# Reading the interface of a VirK minibinder

The starting design is a helical minibinder of 93 residues that lies across strands and loops of the VirK protein from Bradyrhizobium.

Target sequence: MKLILDMTHCTNAEGGKPASATQAGLVINAFRVTSQSGISFANAHQTVDSSGHAVTEYIRHSLSREGKLTVRASKLVVGTTELANQGEFICEVPDGAKFIW

Starting design: NLLAAAAKMGGSEEGRSNRDVAQFFLALFDLLDDLEEAKENGDDRAVRRAVRRYRRRVRKILRRKRKAHGANSPDVLEDKAFMKRDIPQVLAQ

A model of the two together, with the target as the first chain:
């Protein structure tokens, strides 16, 4: 199962538009279903930030019954213990988020 | 609701795929609700009814995919395995 995100059709949790015109795809290998978070899944990417630091990016997703996908991004500089919040976005099915088998 | 939102997509293969996934996710949401209610009431028969209902909904989704791609296609077999493997995780909640 794949998720296709179009961030140009997503909003910040505060109602604004994302700064990036990013379209992203990710494979959903596993997910959880809970009453508190709905359908949740995550991925992690190791990359280099704009300052040249090695970082792990964590992207957590929660899908509600109403078709609202909440996307939470966090960053951890490799070798540190502090997780930095990078934003929270709302992507609605089908314009901001699509699921493909 | 998630199914109504997914239905706004056209009749393309991508649109059909998104609607089928939406129906699967709604089946999972309904299963979770039914299991939580059954657990709260201590009703083992309600647990069995909820699991049977969920399995029927998933089988209906898989039957539509079999009609389009054939019963033994790799895509149908992979989707069947994917839809079934998360029941233990739901029940463990």
């Amino acid at each position: 199962m794949k998720l296709i995100l179009d961030m140009t059709h997503c909003t910040n949790a505060e109602g604004g538009k994302p700064a990036s015109a990013t379209q992203a795809g990710l494979v959903i290998n596993a997910f959880r279903v809970t009453s508190q978070s709905g359908i949740s899944f995550a991925n992690a990417h190791q990359t280099v930030d704009s300052s040249g630091h090695a970082v792990t990016e964590y992207i957590r997703h929660s899908l509600s019954r109403e078709g609202k996908l909440t996307v939470r991004a966090s960053k951890l500089v490799v070798g540190t213990t502090e997780l930095a919040n990078q934003g929270e976005f709302i992507c609605e099915v089908p314009d901001g988020a699509k699921f493909i088998w | 609701n998630l199914l109504a939102a997914a239905a706004k997509m056209g009749g393309s293969e991508e649109g059909r795929s998104n609607r089928d996934v939406a129906q699967f996710f709604l089946a999972l949401f309904d299963l979770l609700d039914d299991l939580e209610e059954a657990k709260e009431n201590g009703d083992d028969r309600a647990v069995r009814r909820a699991v049977r209902r969920y399995r029927r909904r998933v089988r209906k989704i898989l039957r539509r995919k079999r009609k389009a791609h054939g019963a033994n296609s790799p895509d149908v077999l992979e989707d069947k395995a994917f839809m079934k493997r998360d029941i233990p995780q739901v029940l463990a909640q």

Binder helix 2 supplies most of the interface, setting Val21, Phe24, Phe25, Leu28 and Phe29 against a largely hydrophobic surface. Helix 1 sits by target Val93, and helix 4 reaches target Phe31 and Trp101. All structures and outcomes here are computed, not measured, with binding predicted from a model's score for the interface.

Each round makes substitutions in the running best binder, initially the starting design, and is compared with it.

## The edges near target Lys98 and Trp101

Round 1. Binder Asn18 hydrogen-bonds to the backbone of target Phe99. What does the longer amide of p.Asn18Gln do?

Result: The ranking is about the same, and the starting design stays. Gln18 keeps the hydrogen bond and adds packing against target Lys98, so either amide seems to suit this spot.

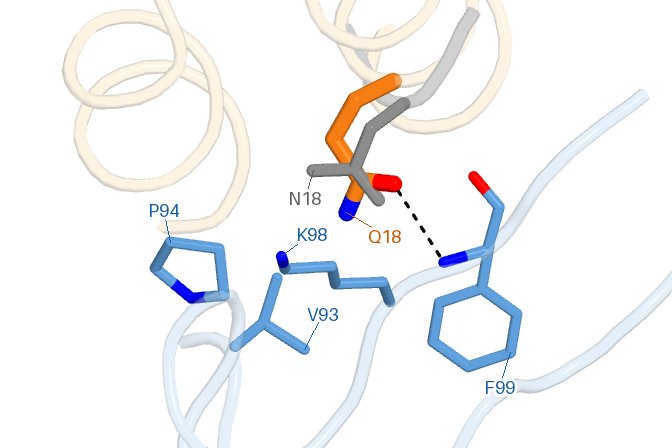
The site of p.Asn18Gln, with the old side chain gray, the new one orange, and target residues including Lys98 and Phe99 blue. These views use one predicted model apiece and draw its polar contacts as dashes; a bond that most other predictions lack is treated as absent in the text.

Round 2. Binder Lys65 grazes target Trp101, while binder Phe82 rests on target Met1 and Phe31. How does p.Lys65Arg fare together with p.Phe82Ser?

Result: The pair ranks higher and becomes the running best. Binder Arg65 lies against target Trp101, and Ser82 makes no lasting contact. Arginine's flat, charged group may suit the indole ring, but neither substitution is isolated here.

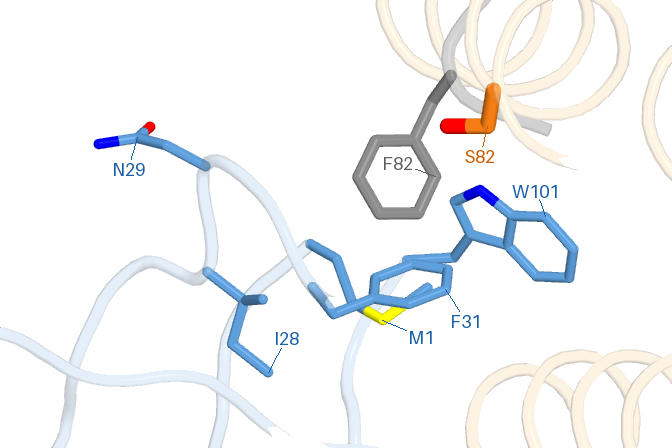
The site of p.Phe82Ser, with target Met1, Phe31 and Trp101.

## The aromatic center of helix 2

Round 3. Binder Phe25 nestles among target Met1, Phe31, Ile39, Leu63 and Phe99. Binder Gln93 touches target Thr34 and hydrogen-bonds to the target's Val33 backbone. What follows from p.Phe25Met with p.Gln93Trp?

Result: The variant ranks far lower and is dropped. It cannot be placed reliably on the target, so no new contacts can be read. Losing the central ring is a plausible cause, though the bulky tryptophan could contribute.

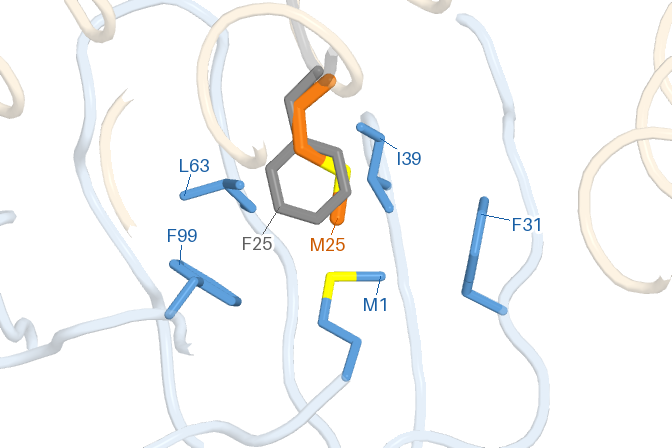
The site of p.Phe25Met, with target Ile39, Leu63 and Phe99.

Round 4. Binder Asn1 shares a backbone hydrogen bond with target Val93. Binder Phe29 covers target Gly38, Ile39, Ser64 and Arg65, also bonding to that arginine through its backbone. What do p.Asn1Met and p.Phe29Asn do?

Result: The predicted effect is strongly negative, and neither is kept. No dependable bound arrangement emerges. A small polar amide probably replaces the ring poorly, although the two effects cannot be separated.

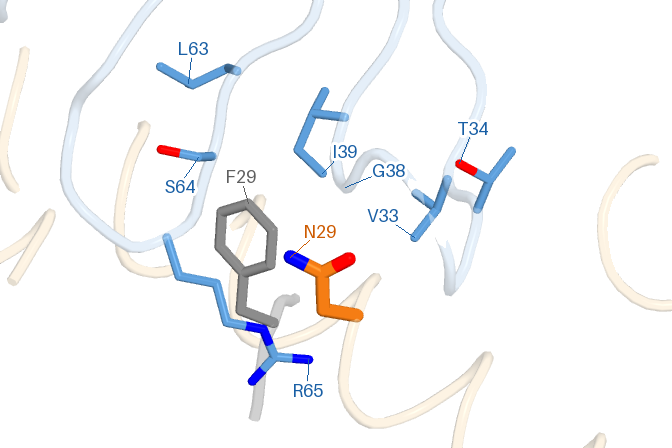
The site of p.Phe29Asn, with target Gly38, Ile39, Ser64 and Arg65.

Round 5. Binder Phe24 contacts target Met1, Phe31 and Trp101, binder Phe25 fills the neighboring hydrophobic site, and binder Asp30 forms a salt bridge with target Arg65. How do p.Phe24Arg, p.Phe25Tyr and p.Asp30Pro fare together?

Result: This design is far inferior by the score and is set aside. Its position on the target is uncertain. A charge or hydroxyl among nonpolar groups could be costly, as could a proline within the helix.

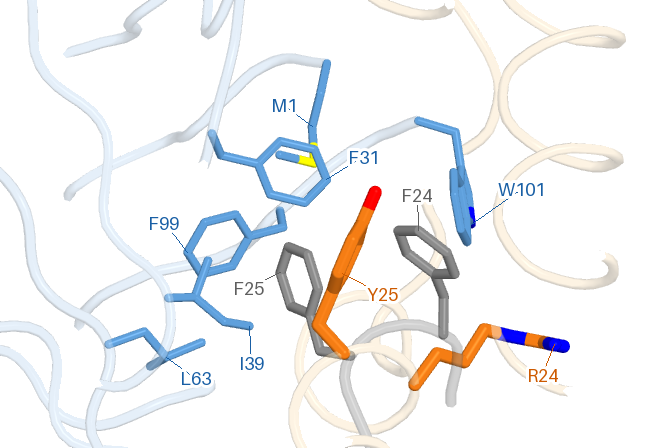
The sites of p.Phe25Tyr and p.Phe24Arg, with target Met1, Phe31, Phe99 and Trp101.

## Helix 4 beside target Trp101

Round 6. Binder Asp79 touches target Trp101 and hydrogen-bonds to it. What happens with the nonpolar side chain of p.Asp79Ile?

Result: Predicted affinity increases greatly, giving a new running best. Ile79 meets the tryptophan without the hydrogen bond, and binder Val21 gains contact with target Ile100. A hydrocarbon probably suits the indole better than a carboxylate, which is costly to shield from water.

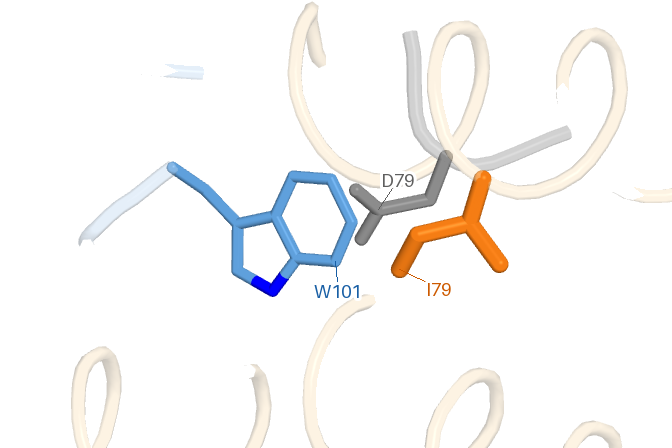
The site of p.Asp79Ile, with target Trp101.

Round 7. Binder Ser82 only brushes target Phe31. What comes of restoring the ring with p.Ser82Phe?

Result: Predicted affinity is essentially unchanged, so serine stays. Phe82 reaches target Met1, Asn29, Phe31 and Trp101, and binder Arg85 bonds to the target's Asn29 backbone. Added contacts alone evidently do not ensure a higher rank.

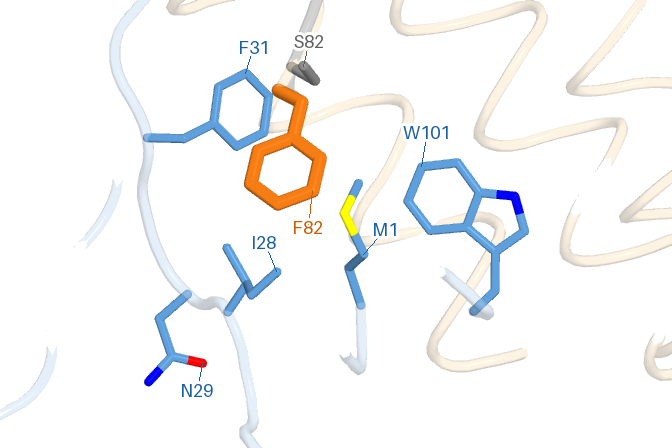
The site of p.Ser82Phe, with target Met1, Asn29, Phe31 and Trp101.

## Helix 2 over target Phe99 and Trp101

Round 8. Binder Val21 sits among target Met1, Phe99, Ile100 and Trp101. How does this site respond to p.Val21Tyr?

Result: The variant is predicted to bind much more weakly and is discarded. Tyr21 touches the same residues, while contacts shift around helix 1. The large ring may crowd a space that fits valine.

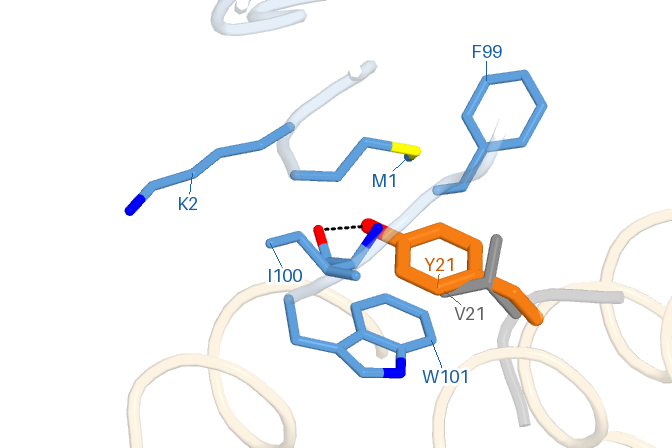
The site of p.Val21Tyr, with target Met1, Phe99, Ile100 and Trp101.

Round 9. Binder Phe25 still meets target Met1, Phe31, Ile39, Leu63 and Phe99. What does a larger aromatic, p.Phe25Trp, do here?

Result: It ranks far lower, and phenylalanine remains. Trp25 keeps the same partners, but contacts of binder Glu14 with target Ile100 and binder Asn18 with target Lys98 disappear. The indole may be too large to seat well.

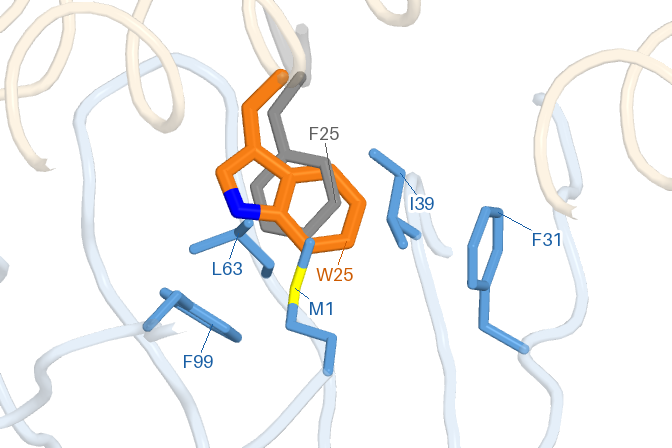
The site of p.Phe25Trp, with target Phe31, Ile39, Leu63 and Phe99.

Round 10. Binder Asp20 has only marginal contact with target Trp101. What is the effect of p.Asp20Ile?

Result: Predicted affinity decreases, so the substitution is not kept. Ile20 also scarcely reaches the tryptophan, and helix 1 contacts rearrange. These changes do not clearly explain the decline.

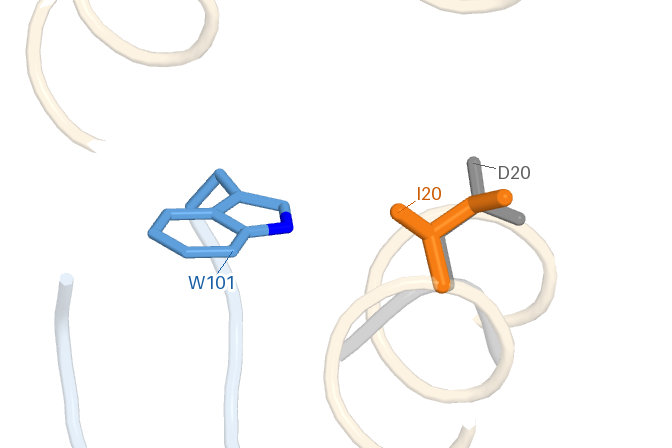
The site of p.Asp20Ile, with target Trp101.

## Helix 1 and the target loops

Round 11. Binder Leu2 leans on target Arg65, binder Asn18 meets target Lys98 and the Phe99 backbone, and binder Ser82 skims target Phe31. How do p.Leu2Arg, p.Asn18Gln and p.Ser82Phe fare together?

Result: The predicted effect is positive, and all three enter the running best. Arg2 forms a salt bridge with target Glu92, touches target Val93 and shares a backbone hydrogen bond with target Glu66. Gln18 lies against target Lys98 and Ile100 but lacks the former hydrogen bond, while Phe82 repeats its round 7 contacts. The substitutions at 18 and 82 were each neutral in earlier backgrounds, which points toward Arg2, but a joint effect remains possible.

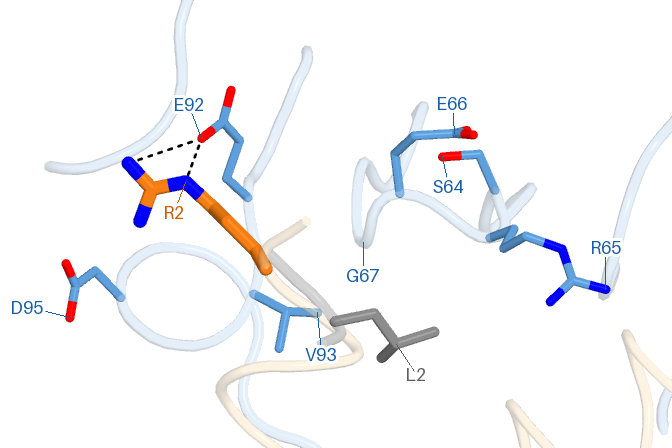
The site of p.Leu2Arg, with target Arg65, Glu66, Glu92 and Val93.

Round 12. Binder Arg2 pairs with target Glu92, and binder Leu28 rests on target Phe31 and Val33. What happens with p.Arg2Trp and p.Leu28Gly?

Result: Predicted affinity decreases sharply, and the running best stands. Trp2 spreads over target Leu63, Glu66, Gly67, Val93 and Phe99 but cannot form the salt bridge, and Gly28 has no stable contact. Either loss could matter, as could glycine's tendency to loosen a helix.

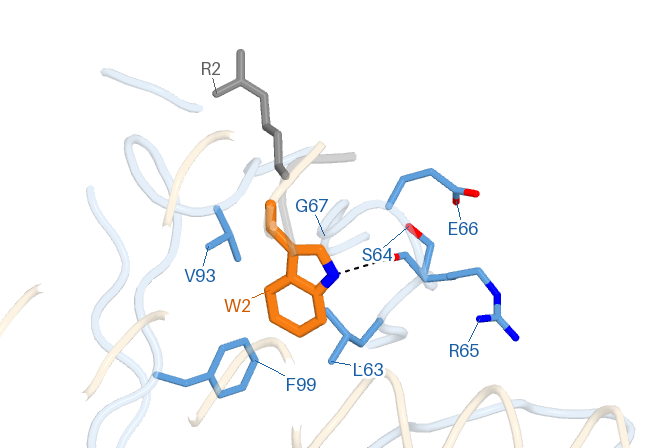
The site of p.Arg2Trp, with target Leu63, Glu66, Val93 and Phe99.

## Along helix 2 and its flanks

Round 13. Binder Phe25 now touches target Met1, Ile39, Leu63 and Phe99. How does p.Phe25Trp behave in this background?

Result: The design ranks lower and is not adopted. Trp25 adds target Phe31, but binder Ser17 loses its hydrogen bond to the target's Trp101 backbone. The penalty is smaller than in round 9, yet again suggests that extra bulk disturbs how the helix sits.

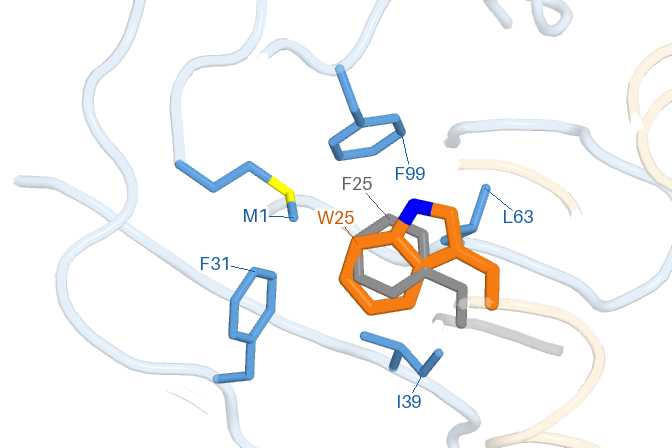
The site of p.Phe25Trp, with target Met1, Phe31, Ile39 and Phe99.

Round 14. Binder Ser17 hydrogen-bonds to the backbone of target Trp101, and binder Asp30 pairs with target Arg65. What do p.Ser17Glu and p.Asp30Pro bring?

Result: Much weaker binding is predicted, and both are dropped. Glu17 hardly reaches target Ile100 and Trp101, and Pro30 holds no persistent contact. The lost polar interactions and a helix distorted by proline are all plausible causes.

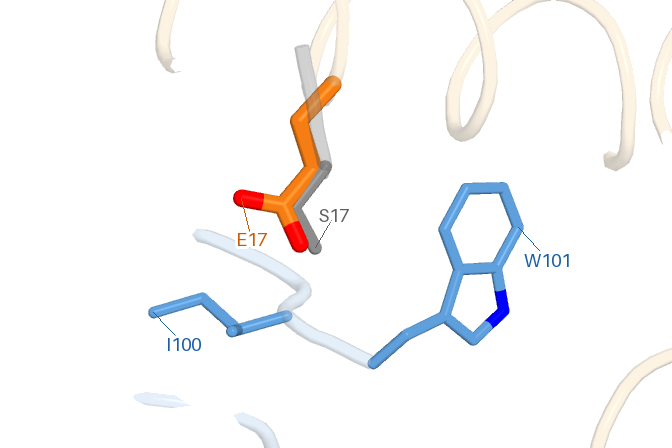
The site of p.Ser17Glu, with target Ile100 and Trp101.

Round 15. Binder Val21, Ile79 and Phe82 all touch target Trp101, with Val21 and Phe82 also meeting target Met1. How do p.Val21Ala, p.Ile79Phe and p.Phe82Tyr change the ranking?

Result: The trio is inferior by the score and is left behind. Phe79 stays on the tryptophan, but Ala21 retains only target Met1 and Phe99, and Tyr82 only target Phe31. Thinner packing around the tryptophan may be responsible, though no single substitution can be blamed.

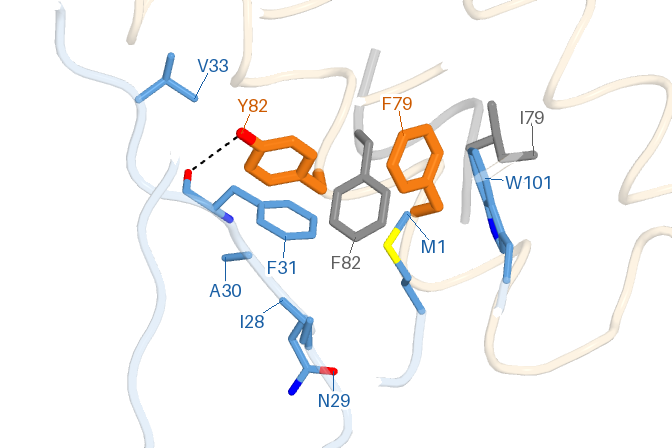
The sites of p.Phe82Tyr and p.Ile79Phe, with target Met1, Phe31 and Trp101.

Round 16. Binder Phe29 spans target Gly38, Ile39, Ser64 and Arg65. What does p.Phe29Thr do on its own?

Result: The predicted effect is large and negative, so phenylalanine stays. Thr29 reaches only target Arg65. This patch appears to need a broad nonpolar side chain, which also fits the asparagine variant in round 4.

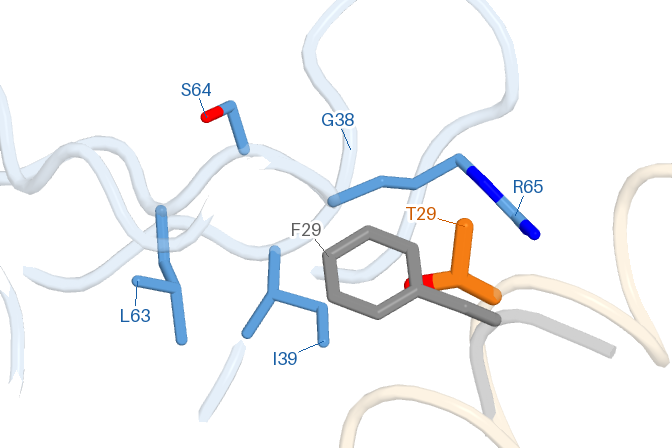
The site of p.Phe29Thr, with target Gly38, Ile39, Ser64 and Arg65.

Round 17. Binder Arg2 and Glu14 form salt bridges with target Glu92 and Lys98, respectively. Binder Gln89 touches target Arg32 and bonds to the backbone of target Phe31 and Val33. What follows from p.Arg2His, p.Glu14Asp and p.Gln89Trp?

Result: The variant ranks lower and is not carried forward. His2 trades the salt bridge for a hydrogen bond, Asp14 keeps its bridge but loses its packing, and Trp89 retains only target Arg32. Several losses at the rim may add up, but their shares are unknown.

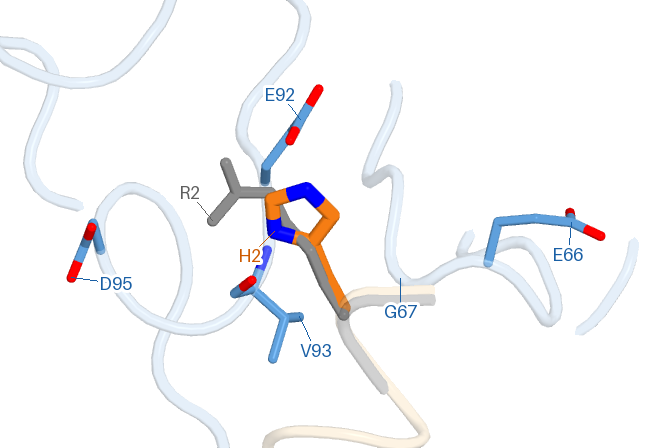
The site of p.Arg2His, with target Glu66, Glu92 and Val93.

## The interface as a whole

The overall best is the round 11 design, which ranks far higher than the start and has a confidently modelled interface. It carries p.Leu2Arg, p.Asn18Gln, p.Lys65Arg and p.Asp79Ile, with position 82 back at phenylalanine.

Final design: NRLAAAAKMGGSEEGRSQRDVAQFFLALFDLLDDLEEAKENGDDRAVRRAVRRYRRRVRKILRRRRKAHGANSPDVLEIKAFMKRDIPQVLAQ

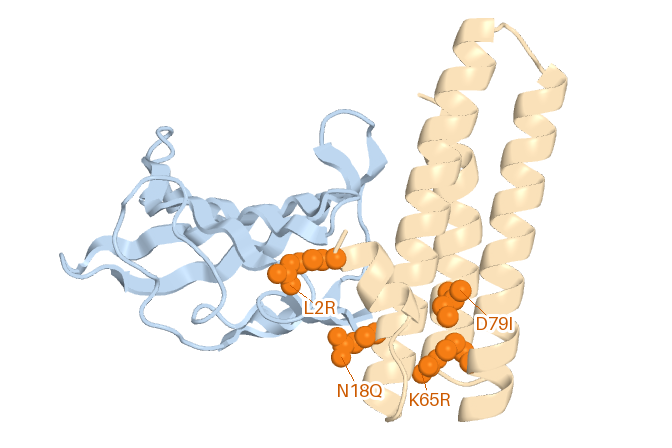
The whole final complex, with the target pale blue, the binder pale orange and side chains that differ from the start as orange spheres.

The predictions favor a closely fitted hydrophobic face on binder helix 2. Single substitutions support compact Val21 over tyrosine, Phe25 over tryptophan and Phe29 over threonine. Phe24 and Leu28 complete that face, though they were changed only in combinations. The clearest gain comes from a nonpolar isoleucine at binder position 79, against target Trp101.

Around this core, the favored design pairs binder Arg2 with target Glu92, binder Glu14 with target Lys98, and binder Asp30 and Asp33 with target Arg65. The binder's own Arg65 rests on target Trp101, and its Ser17 and Gln89 bond to the target backbone. Evidence for these individual roles is less direct. Binder positions 18 and 82 appear more tolerant, accepting either amide at 18 and serine or phenylalanine at 82.

The predictions argue against extra bulk at binder positions 21 and 25, a small polar residue at 29, aspartate at 79 and isoleucine at the peripheral position 20. More tentatively, they favor keeping charge off the hydrophobic face and keeping proline and glycine out of the middle of helix 2.